# Editing an antibody Fv against a Poribacteria Smr domain protein

The target was an Smr domain-containing protein from a Poribacteria bacterium, and the sequence used may be just one domain of it.

Target sequence: MVKLDLHGVKHDKIHDTVEDFILCHDPPLEIITGNSGKMKQLVIEKLSEYDFQYRYKDWMNLGSLIIYETDDCQRSEG

The site spanned a loop (Asn35, Ser36), the adjoining helix (Gly37 to Ile44), a strand (Tyr54 to Tyr56) and a further loop (Trp59, Leu62). The binder was an antibody Fv, with VL mainly facing the first loop and the start of the helix, and VH covering most of the rest.

Starting design: VH: QVQLQQSGTELVMPGASVKMSCKASGYIFTQYALHWVKQRPGQGLEWIGSIDNVFGKISHNEKFKGKATLTVDESSSTAYMQLSSLTSEDSAVYFCSRFDILLLYSDYWGQGTSVTVSS VL: DIVLTQSPAILSVSPGERVSFSCRASQNVNDNLHWYQQRTNESPRLIIKYIDTLLSGIPSRFSGSGSGTDFTLSINSVESEDIADYYCQQINSLPLTFGGGTKLELK

Backbone model:
Amino acid sequence: MVKLDLHGVKHDKIHDTVEDFILCHDPPLEIITGNSGKMKQLVIEKLSEYDFQYRYKDWMNLGSLIIYETDDCQRSEG
Amino acid sequence: QVQLQQSGTELVMPGASVKMSCKASGYIFTQYALHWVKQRPGQGLEWIGSIDNVFGKISHNEKFKGKATLTVDESSSTAYMQLSSLTSEDSAVYFCSRFDILLLYSDYWGQGTSVTVSS
Amino acid sequence: DIVLTQSPAILSVSPGERVSFSCRASQNVNDNLHWYQQRTNESPRLIIKYIDTLLSGIPSRFSGSGSGTDFTLSINSVESEDIADYYCQQINSLPLTFGGGTKLELK
Repeated sequence: MVKLDLHGVKHDKIHDTVEDFILCHDPPLEIITGNSGKMKQLVIEKLSEYDFQYRYKDWMNLGSLIIYETDDCQRSEG
Repeated sequence: QVQLQQSGTELVMPGASVKMSCKASGYIFTQYALHWVKQRPGQGLEWIGSIDNVFGKISHNEKFKGKATLTVDESSSTAYMQLSSLTSEDSAVYFCSRFDILLLYSDYWGQGTSVTVSS
Repeated sequence: DIVLTQSPAILSVSPGERVSFSCRASQNVNDNLHWYQQRTNESPRLIIKYIDTLLSGIPSRFSGSGSGTDFTLSINSVESEDIADYYCQQINSLPLTFGGGTKLELK
């Protein structure tokens, strides 16, 4: 799984950095945001422009988002 | 409009169990977690635990493991919390709240379920 | 467990006064701190998320500030509808924890 580590990346560079990453690689992908709520919001803003599914790794690691290909069974349950 | 409708007041004896419900409507139930929060009379708030499909089911405050059992019925969009072996310390109002699993905050709260343990 | 200490326990003010509520964390919680309002016999209501971001419908007289371990909620001109208990919450680490609360009351 290809990973992008955003530690040390300035907030005003996050949208471009995330976009370059998701355009150059195929899911599944990991984006390491760290524990900042602002960082998470910036990443989610960019991801919302694309048709991916994404979730945090787990409760013990809210510092990482895992990105998946869109899957009707996972995303559109109901 | 998002709503969390909680079950009614419970008057129970020490040593008994009680099961309360939180029915969700107005949003896609499986896309959010539900938190349970305890508030004793005249006191602050205490996180009991969370239940959802996104984080892989249940996270408990260790203090409430063995006391509180969290379940969900996805078909009815209803979450449940069962409290066992009740004592006077369990007398409280219990809230459910909707937790945004991506942005990590509770934006909607149920009206609360009051539990009174006495004999 | 991360302990959130709120002070003072009670704030007594007149309408129109500026007030500040303190929340101090026992450990660094980064920006993972929320503020709730709870009026008597009501459910808690999220008013500020992530230190300083007001929820929709919350009046602009409310503001938040701080970082790391020291956080402040402020109301720049108290109105009667602001009479409530105020709680901070951290979501940095499990278990999620709340402060003990500060009661705002009118003189």

All structures, and all judgments of whether binding rose, fell or held, were computed rather than measured. Each mutant was built on the best design so far, called the current lead. Numbering is sequential along each chain. Binder residues carry a VH or VL label, and unlabelled residues are the target's.

## VL L96Y

VL Leu96, in CDR-L3, only grazed Trp59. With L96Y, the Fv was predicted to be a stronger binder than the starting design, and it became the current lead.

VL Tyr96 made no lasting contact with the target. VH Phe55 also lost its packing against Asp58 and Leu62, and VH Phe99 lost Trp59, so the contacts did not explain the gain.

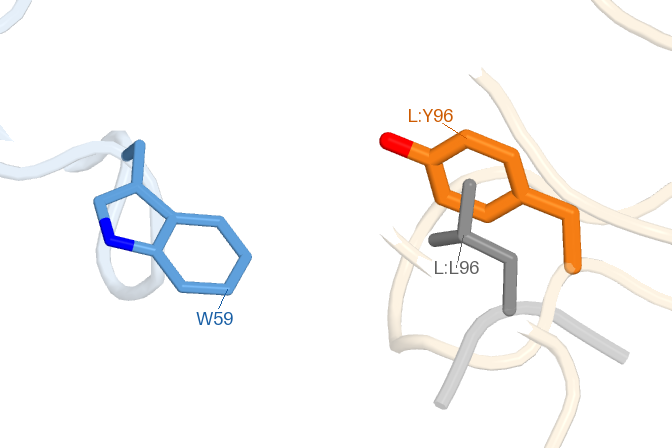
VL L96Y beside the target's Trp59, with the old side chain in gray, the new one in orange and target residues in blue. The close-ups each come from a single predicted structure, whose polar contacts are dashed; the text counts only contacts that most of the models share.

## VH S59Y + VL N32D

In the current lead, VH Ser59 of CDR-H2 lightly touched Trp59, while VL Asn32 of CDR-L1 hydrogen-bonded to the backbone of Asn35 and Gly37. The computed verdict on the pair was strongly destabilizing for binding, and neither edit was kept.

The mutant could not be placed reliably on the target. Aspartate lacks asparagine's hydrogen-bond donor and tyrosine is much larger than serine, so either edit could have been responsible.

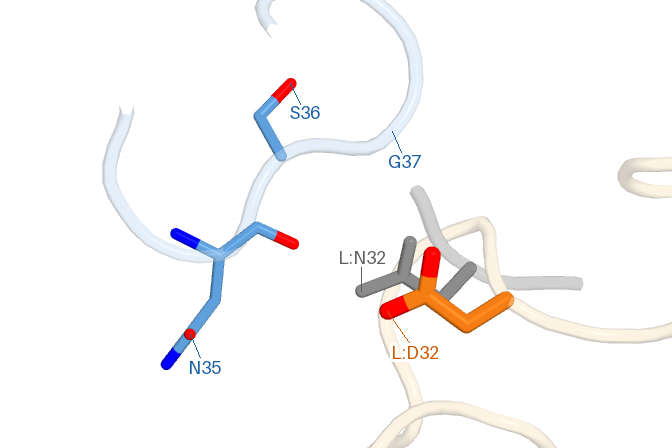
VL N32D with the target's Asn35, Ser36 and Gly37.

## VL N32W

This edit changed only VL Asn32, the partner of the Asn35 and Gly37 backbone. After N32W, the Fv showed a large predicted loss in affinity relative to the current lead, which stayed in place.

Again no dependable bound structure emerged. A bulky indole probably could not reproduce the fit of a small amide against the target's main chain.

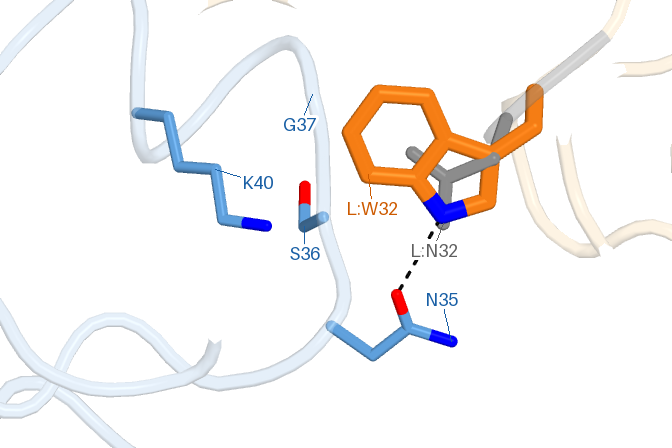
VL N32W with the target's Asn35, Ser36, Gly37 and Lys40.

## VL D31A

VL Asp31, also in CDR-L1, hydrogen-bonded to Ser36 and the backbone of Gly37 and Lys38, and lay against Ser36 and Lys38. The modelled effect of D31A on binding was severely detrimental, and the edit was dropped.

The mutant's position on the target was uncertain. The first turn of a helix exposes backbone NH groups that a carboxylate caps well, and alanine presumably left them without that partner.

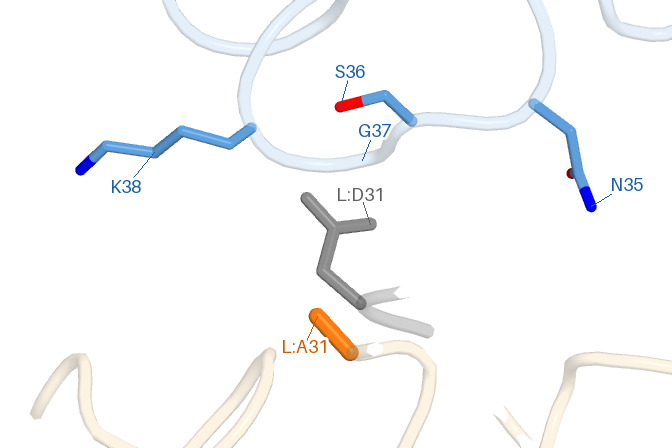
VL D31A with the target's Asn35, Ser36, Gly37 and Lys38.

## VH F55Y + VL N30I

VH Phe55, in CDR-H2, rested against Arg55, and VL Asn30, in CDR-L1, just brushed Asn35. This mutant was predicted to bind more strongly than the current lead and replaced it, carrying both edits forward with VL L96Y.

VH Tyr55 stayed against Arg55 and added a hydrogen bond to the Tyr56 backbone. VL Ile30 settled onto Asn35 and Ser36, while VH Leu104 lost contact with Lys40. Either the added hydroxyl or the closer packing might have helped, but the credit could not be divided.

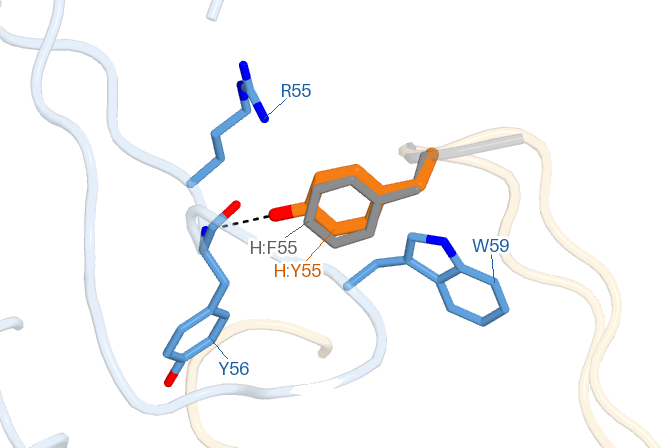
VH F55Y with the target's Arg55, Tyr56 and Trp59.

## VL D31L + VL D52Y

VL Asp31 held Ser36 and the start of the helix, and VL Asp52, in CDR-L2, formed a salt bridge with Lys38. Together, the edits were computed to be strongly destabilizing for binding, and both were discarded.

No trustworthy complex was obtained, probably because carboxylates had been stripped from around Lys38. Losing VL Asp31 had already been damaging alone, so this mutant could not establish the value of the salt bridge.

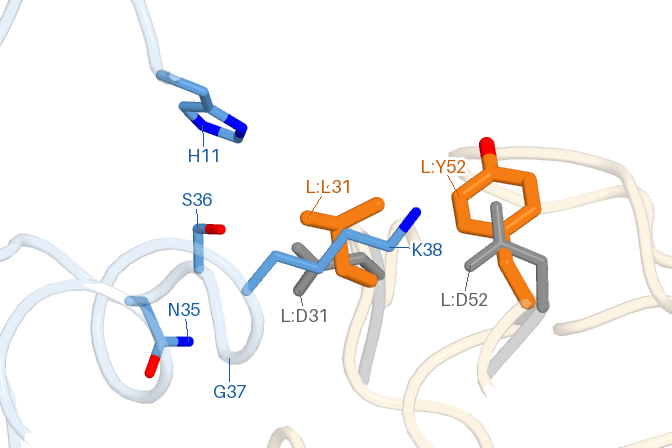
VL D31L + VL D52Y, laid onto the earlier design's pose, with the target's His11, Asn35, Ser36, Gly37 and Lys38.

## VL N32A

Here a methyl group replaced the VL Asn32 side chain that bonded to the Asn35 and Gly37 backbone. After the edit, predicted affinity fell far below that of the current lead, which was retained.

VL Ala32 had no stable hold on the target. VL Asp31 and VL Tyr50 also stopped packing against Lys38, and VL Asn92 lost a hydrogen bond to Asn35. Since shrinking the residue was costly too, the amide seemed to help position its neighbours.

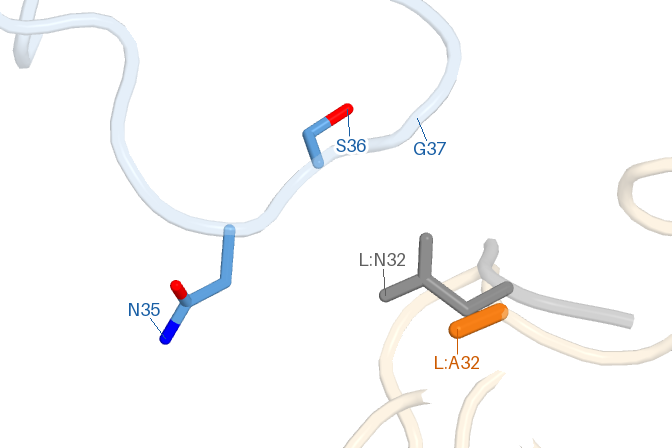
VL N32A with the target's Asn35, Ser36 and Gly37.

## VH I101V

VH Ile101, in CDR-H3, made only glancing contact with Tyr56. The predicted effect of I101V on binding was neutral, and the current lead was unchanged.

VH Val101 touched Tyr56 just as lightly, suggesting that the removed carbon had contributed little to the interface.

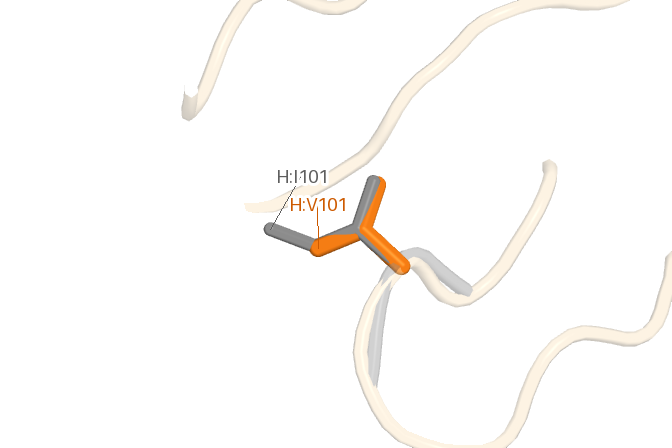
VH I101V, with no target residue close enough to be drawn.

## VH N53L

VH Asn53 lay in CDR-H2 without any persistent target contact. The N53L mutant was predicted to be about as effective a binder as the current lead, and it was not adopted.

VH Leu53 likewise stayed clear of the target, although VH Leu104 regained Lys40. The change in polarity probably mattered little because this position was outside the contact surface.

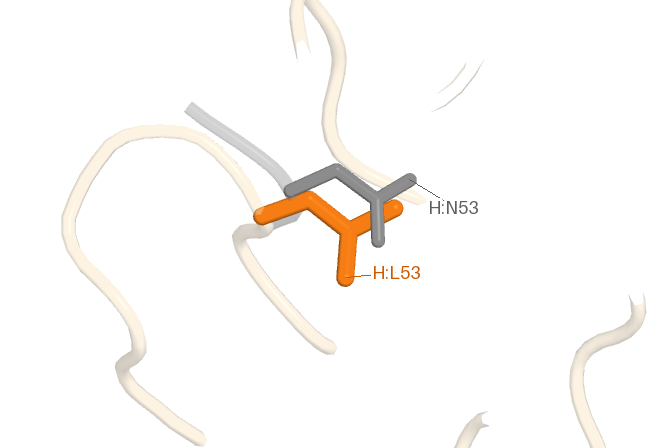
VH N53L, with no target residue near enough to be shown.

## VL K49P

VL Lys49, a framework residue, skimmed Gln41. The computed verdict on K49P was neutral for binding, so the lysine stayed.

VL Pro49 had no regular target contact, while VH Leu104 picked up packing against Lys40 and Tyr56. The lysine's marginal contact appeared dispensable, though this said little about how well the framework would fold with a proline.

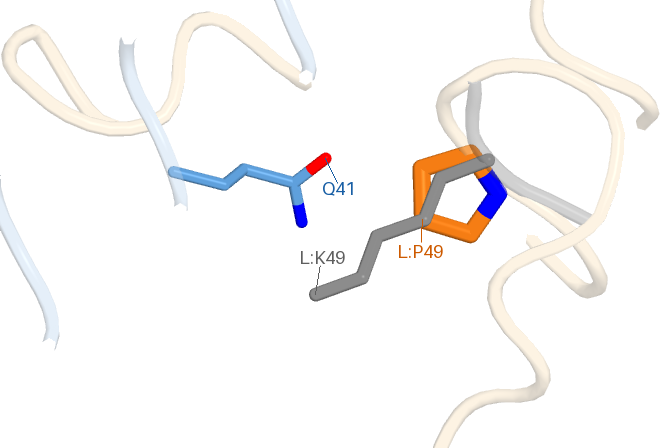
VL K49P with the target's Gln41.

## VH L102V

VH Leu102, in CDR-H3, packed against Tyr54 and Tyr56, and its backbone hydrogen-bonded to Tyr56. After L102V, the Fv showed a predicted loss in affinity relative to the current lead, and the edit was set aside.

VH Val102 kept the backbone bond and Tyr54 and picked up Ile44, but no longer packed against Tyr56. Elsewhere, VH Asp52 gained contact with Trp59 and VL Tyr50 lost Lys38. Leucine's longer reach probably let it span both target tyrosines.

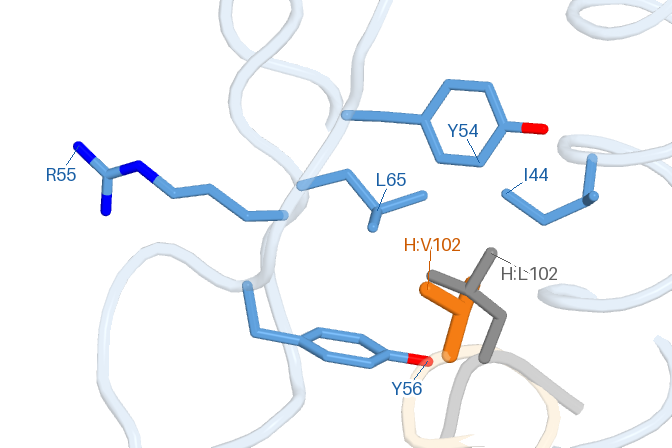
VH L102V with the target's Ile44, Tyr54, Arg55, Tyr56 and Leu65.

## VL Y50F

VL Tyr50, in CDR-L2, lay along the helix at Gly37, Lys38 and Gln41. The modelled effect of Y50F on binding was neutral, and the current lead kept its tyrosine.

VL Phe50 retained Gly37 and Lys38 but lost Gln41, and VH Leu104 regained Lys40. In this design, the ring apparently served without the hydroxyl.

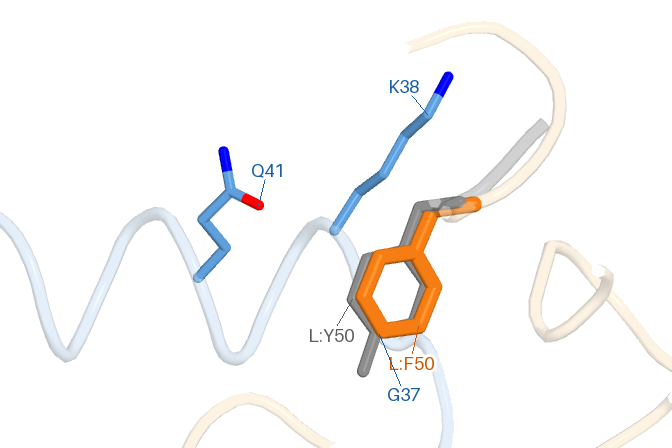
VL Y50F with the target's Gly37, Lys38 and Gln41.

## VH Y55L + VL I30D

VH Tyr55 rested on Arg55 and bonded to the Tyr56 backbone, while VL Ile30 covered Asn35 and Ser36. The mutant was predicted to be a weaker binder than the current lead, and neither edit was carried forward.

VH Leu55 had no sustained target contact, VL Asp30 traded packing for a hydrogen bond to Asn35, and VH Leu104 regained Lys40. The lost packing probably outweighed the new bond, but these two positions again changed together and could not be judged separately.

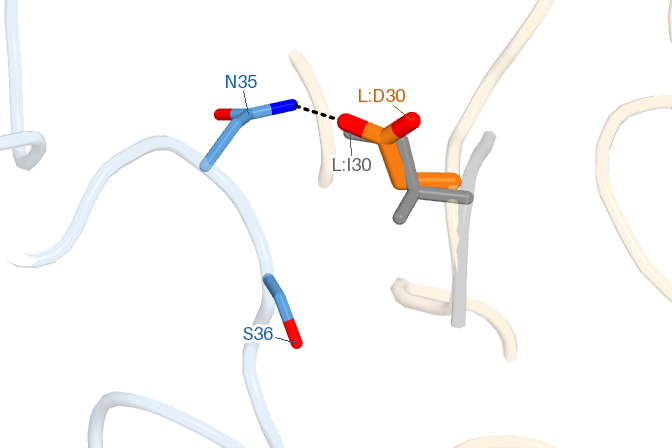
VL I30D with the target's Asn35 and Ser36.

## VL N32Y

This edit put a phenol in place of the VL Asn32 amide, which bonded to the Asn35 and Gly37 backbone. It was computed to be strongly destabilizing for binding and was not kept.

VL Tyr32 preserved those backbone bonds, packed against both residues and added a hydrogen bond to Lys40. However, VL Ile30 lost Asn35 and Ser36, and VL Asn92 lost its bond to Asn35. The ring may have displaced its neighbours. Taken with the other replacements, this suggested that the position needed both asparagine's compact size and its bonding pattern.

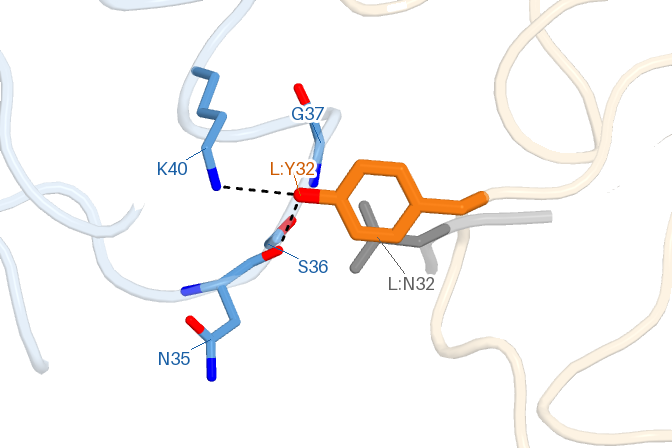
VL N32Y with the target's Asn35, Ser36, Gly37 and Lys40.

## VH L103R

VH Leu103, in CDR-H3, lay against Gln41 and Ile44 on the helix. After L103R, the Fv showed a predicted gain in affinity and became the current lead.

VH Arg103 kept both contacts, and its backbone formed a hydrogen bond to Gln41. VL Tyr50 also bonded to Gln41 and VH Leu104 packed against Tyr56, while VL Asn92 lost its bond to Asn35. Arginine's aliphatic stem can pack much as leucine does. No salt bridge appeared, so the benefit may have come from a better-seated loop.

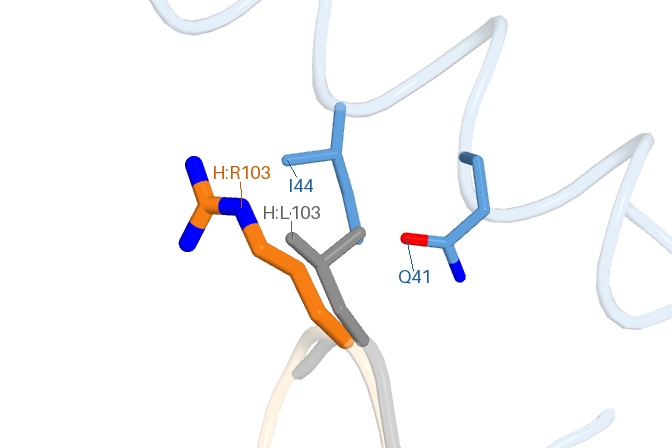
VH L103R with the target's Gln41 and Ile44.

## The final design

The best design overall combined VH F55Y + VH L103R + VL N30I + VL L96Y. It was predicted to bind far better than the starting design, and its interface was modelled with confidence.

Final design: VH: QVQLQQSGTELVMPGASVKMSCKASGYIFTQYALHWVKQRPGQGLEWIGSIDNVYGKISHNEKFKGKATLTVDESSSTAYMQLSSLTSEDSAVYFCSRFDILRLYSDYWGQGTSVTVSS VL: DIVLTQSPAILSVSPGERVSFSCRASQNVIDNLHWYQQRTNESPRLIIKYIDTLLSGIPSRFSGSGSGTDFTLSINSVESEDIADYYCQQINSLPYTFGGGTKLELK

In this complex, VH Tyr55 still rested on Arg55, although its bond to the Tyr56 backbone was no longer seen. VH Lys57 lay against Trp59, and VH Leu104 against Tyr56 and Leu62.

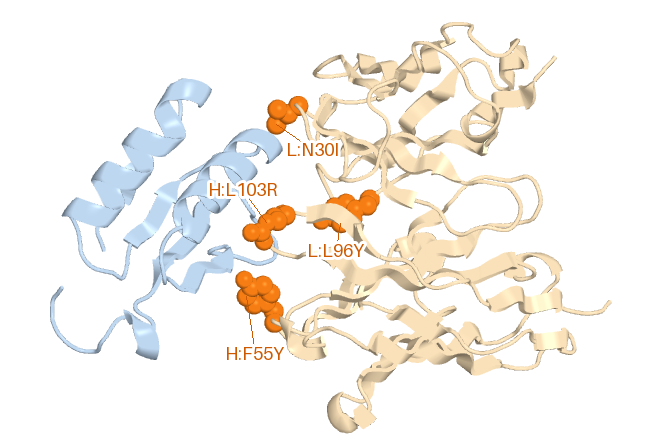
The whole final complex, with the target in pale blue, the binder in pale orange and side chains that differ from the start as orange spheres.

## What this target wants from a binder

Above all, the predictions favored small polar side chains where the target's loop enters the helix, from Asn35 to Lys38. That meant a carboxylate at VL 31 and asparagine's amide at VL 32. Every mutant that replaced either fared far worse, even one that made extra contacts. VL Asp52 offered a complementary charge to Lys38, though it was never tested alone.

Around that core, the predictions favored close packing: leucine over valine at VH 102 against Tyr54 and Tyr56, arginine over leucine at VH 103 against Gln41 and Ile44, and either tyrosine or phenylalanine at VL 50. VH Tyr55 and VL Ile30 were supported only as a pair, and VL Tyr96 helped for reasons the contacts did not reveal.

The edits tried at VH 53, VH 101 and VL 49, on or beyond the rim, made little predicted difference. The changes to avoid were those that disturbed VL Asp31 or VL Asn32, shortened VH Leu102, or gave up the packing at VH 55 and VL 30 together.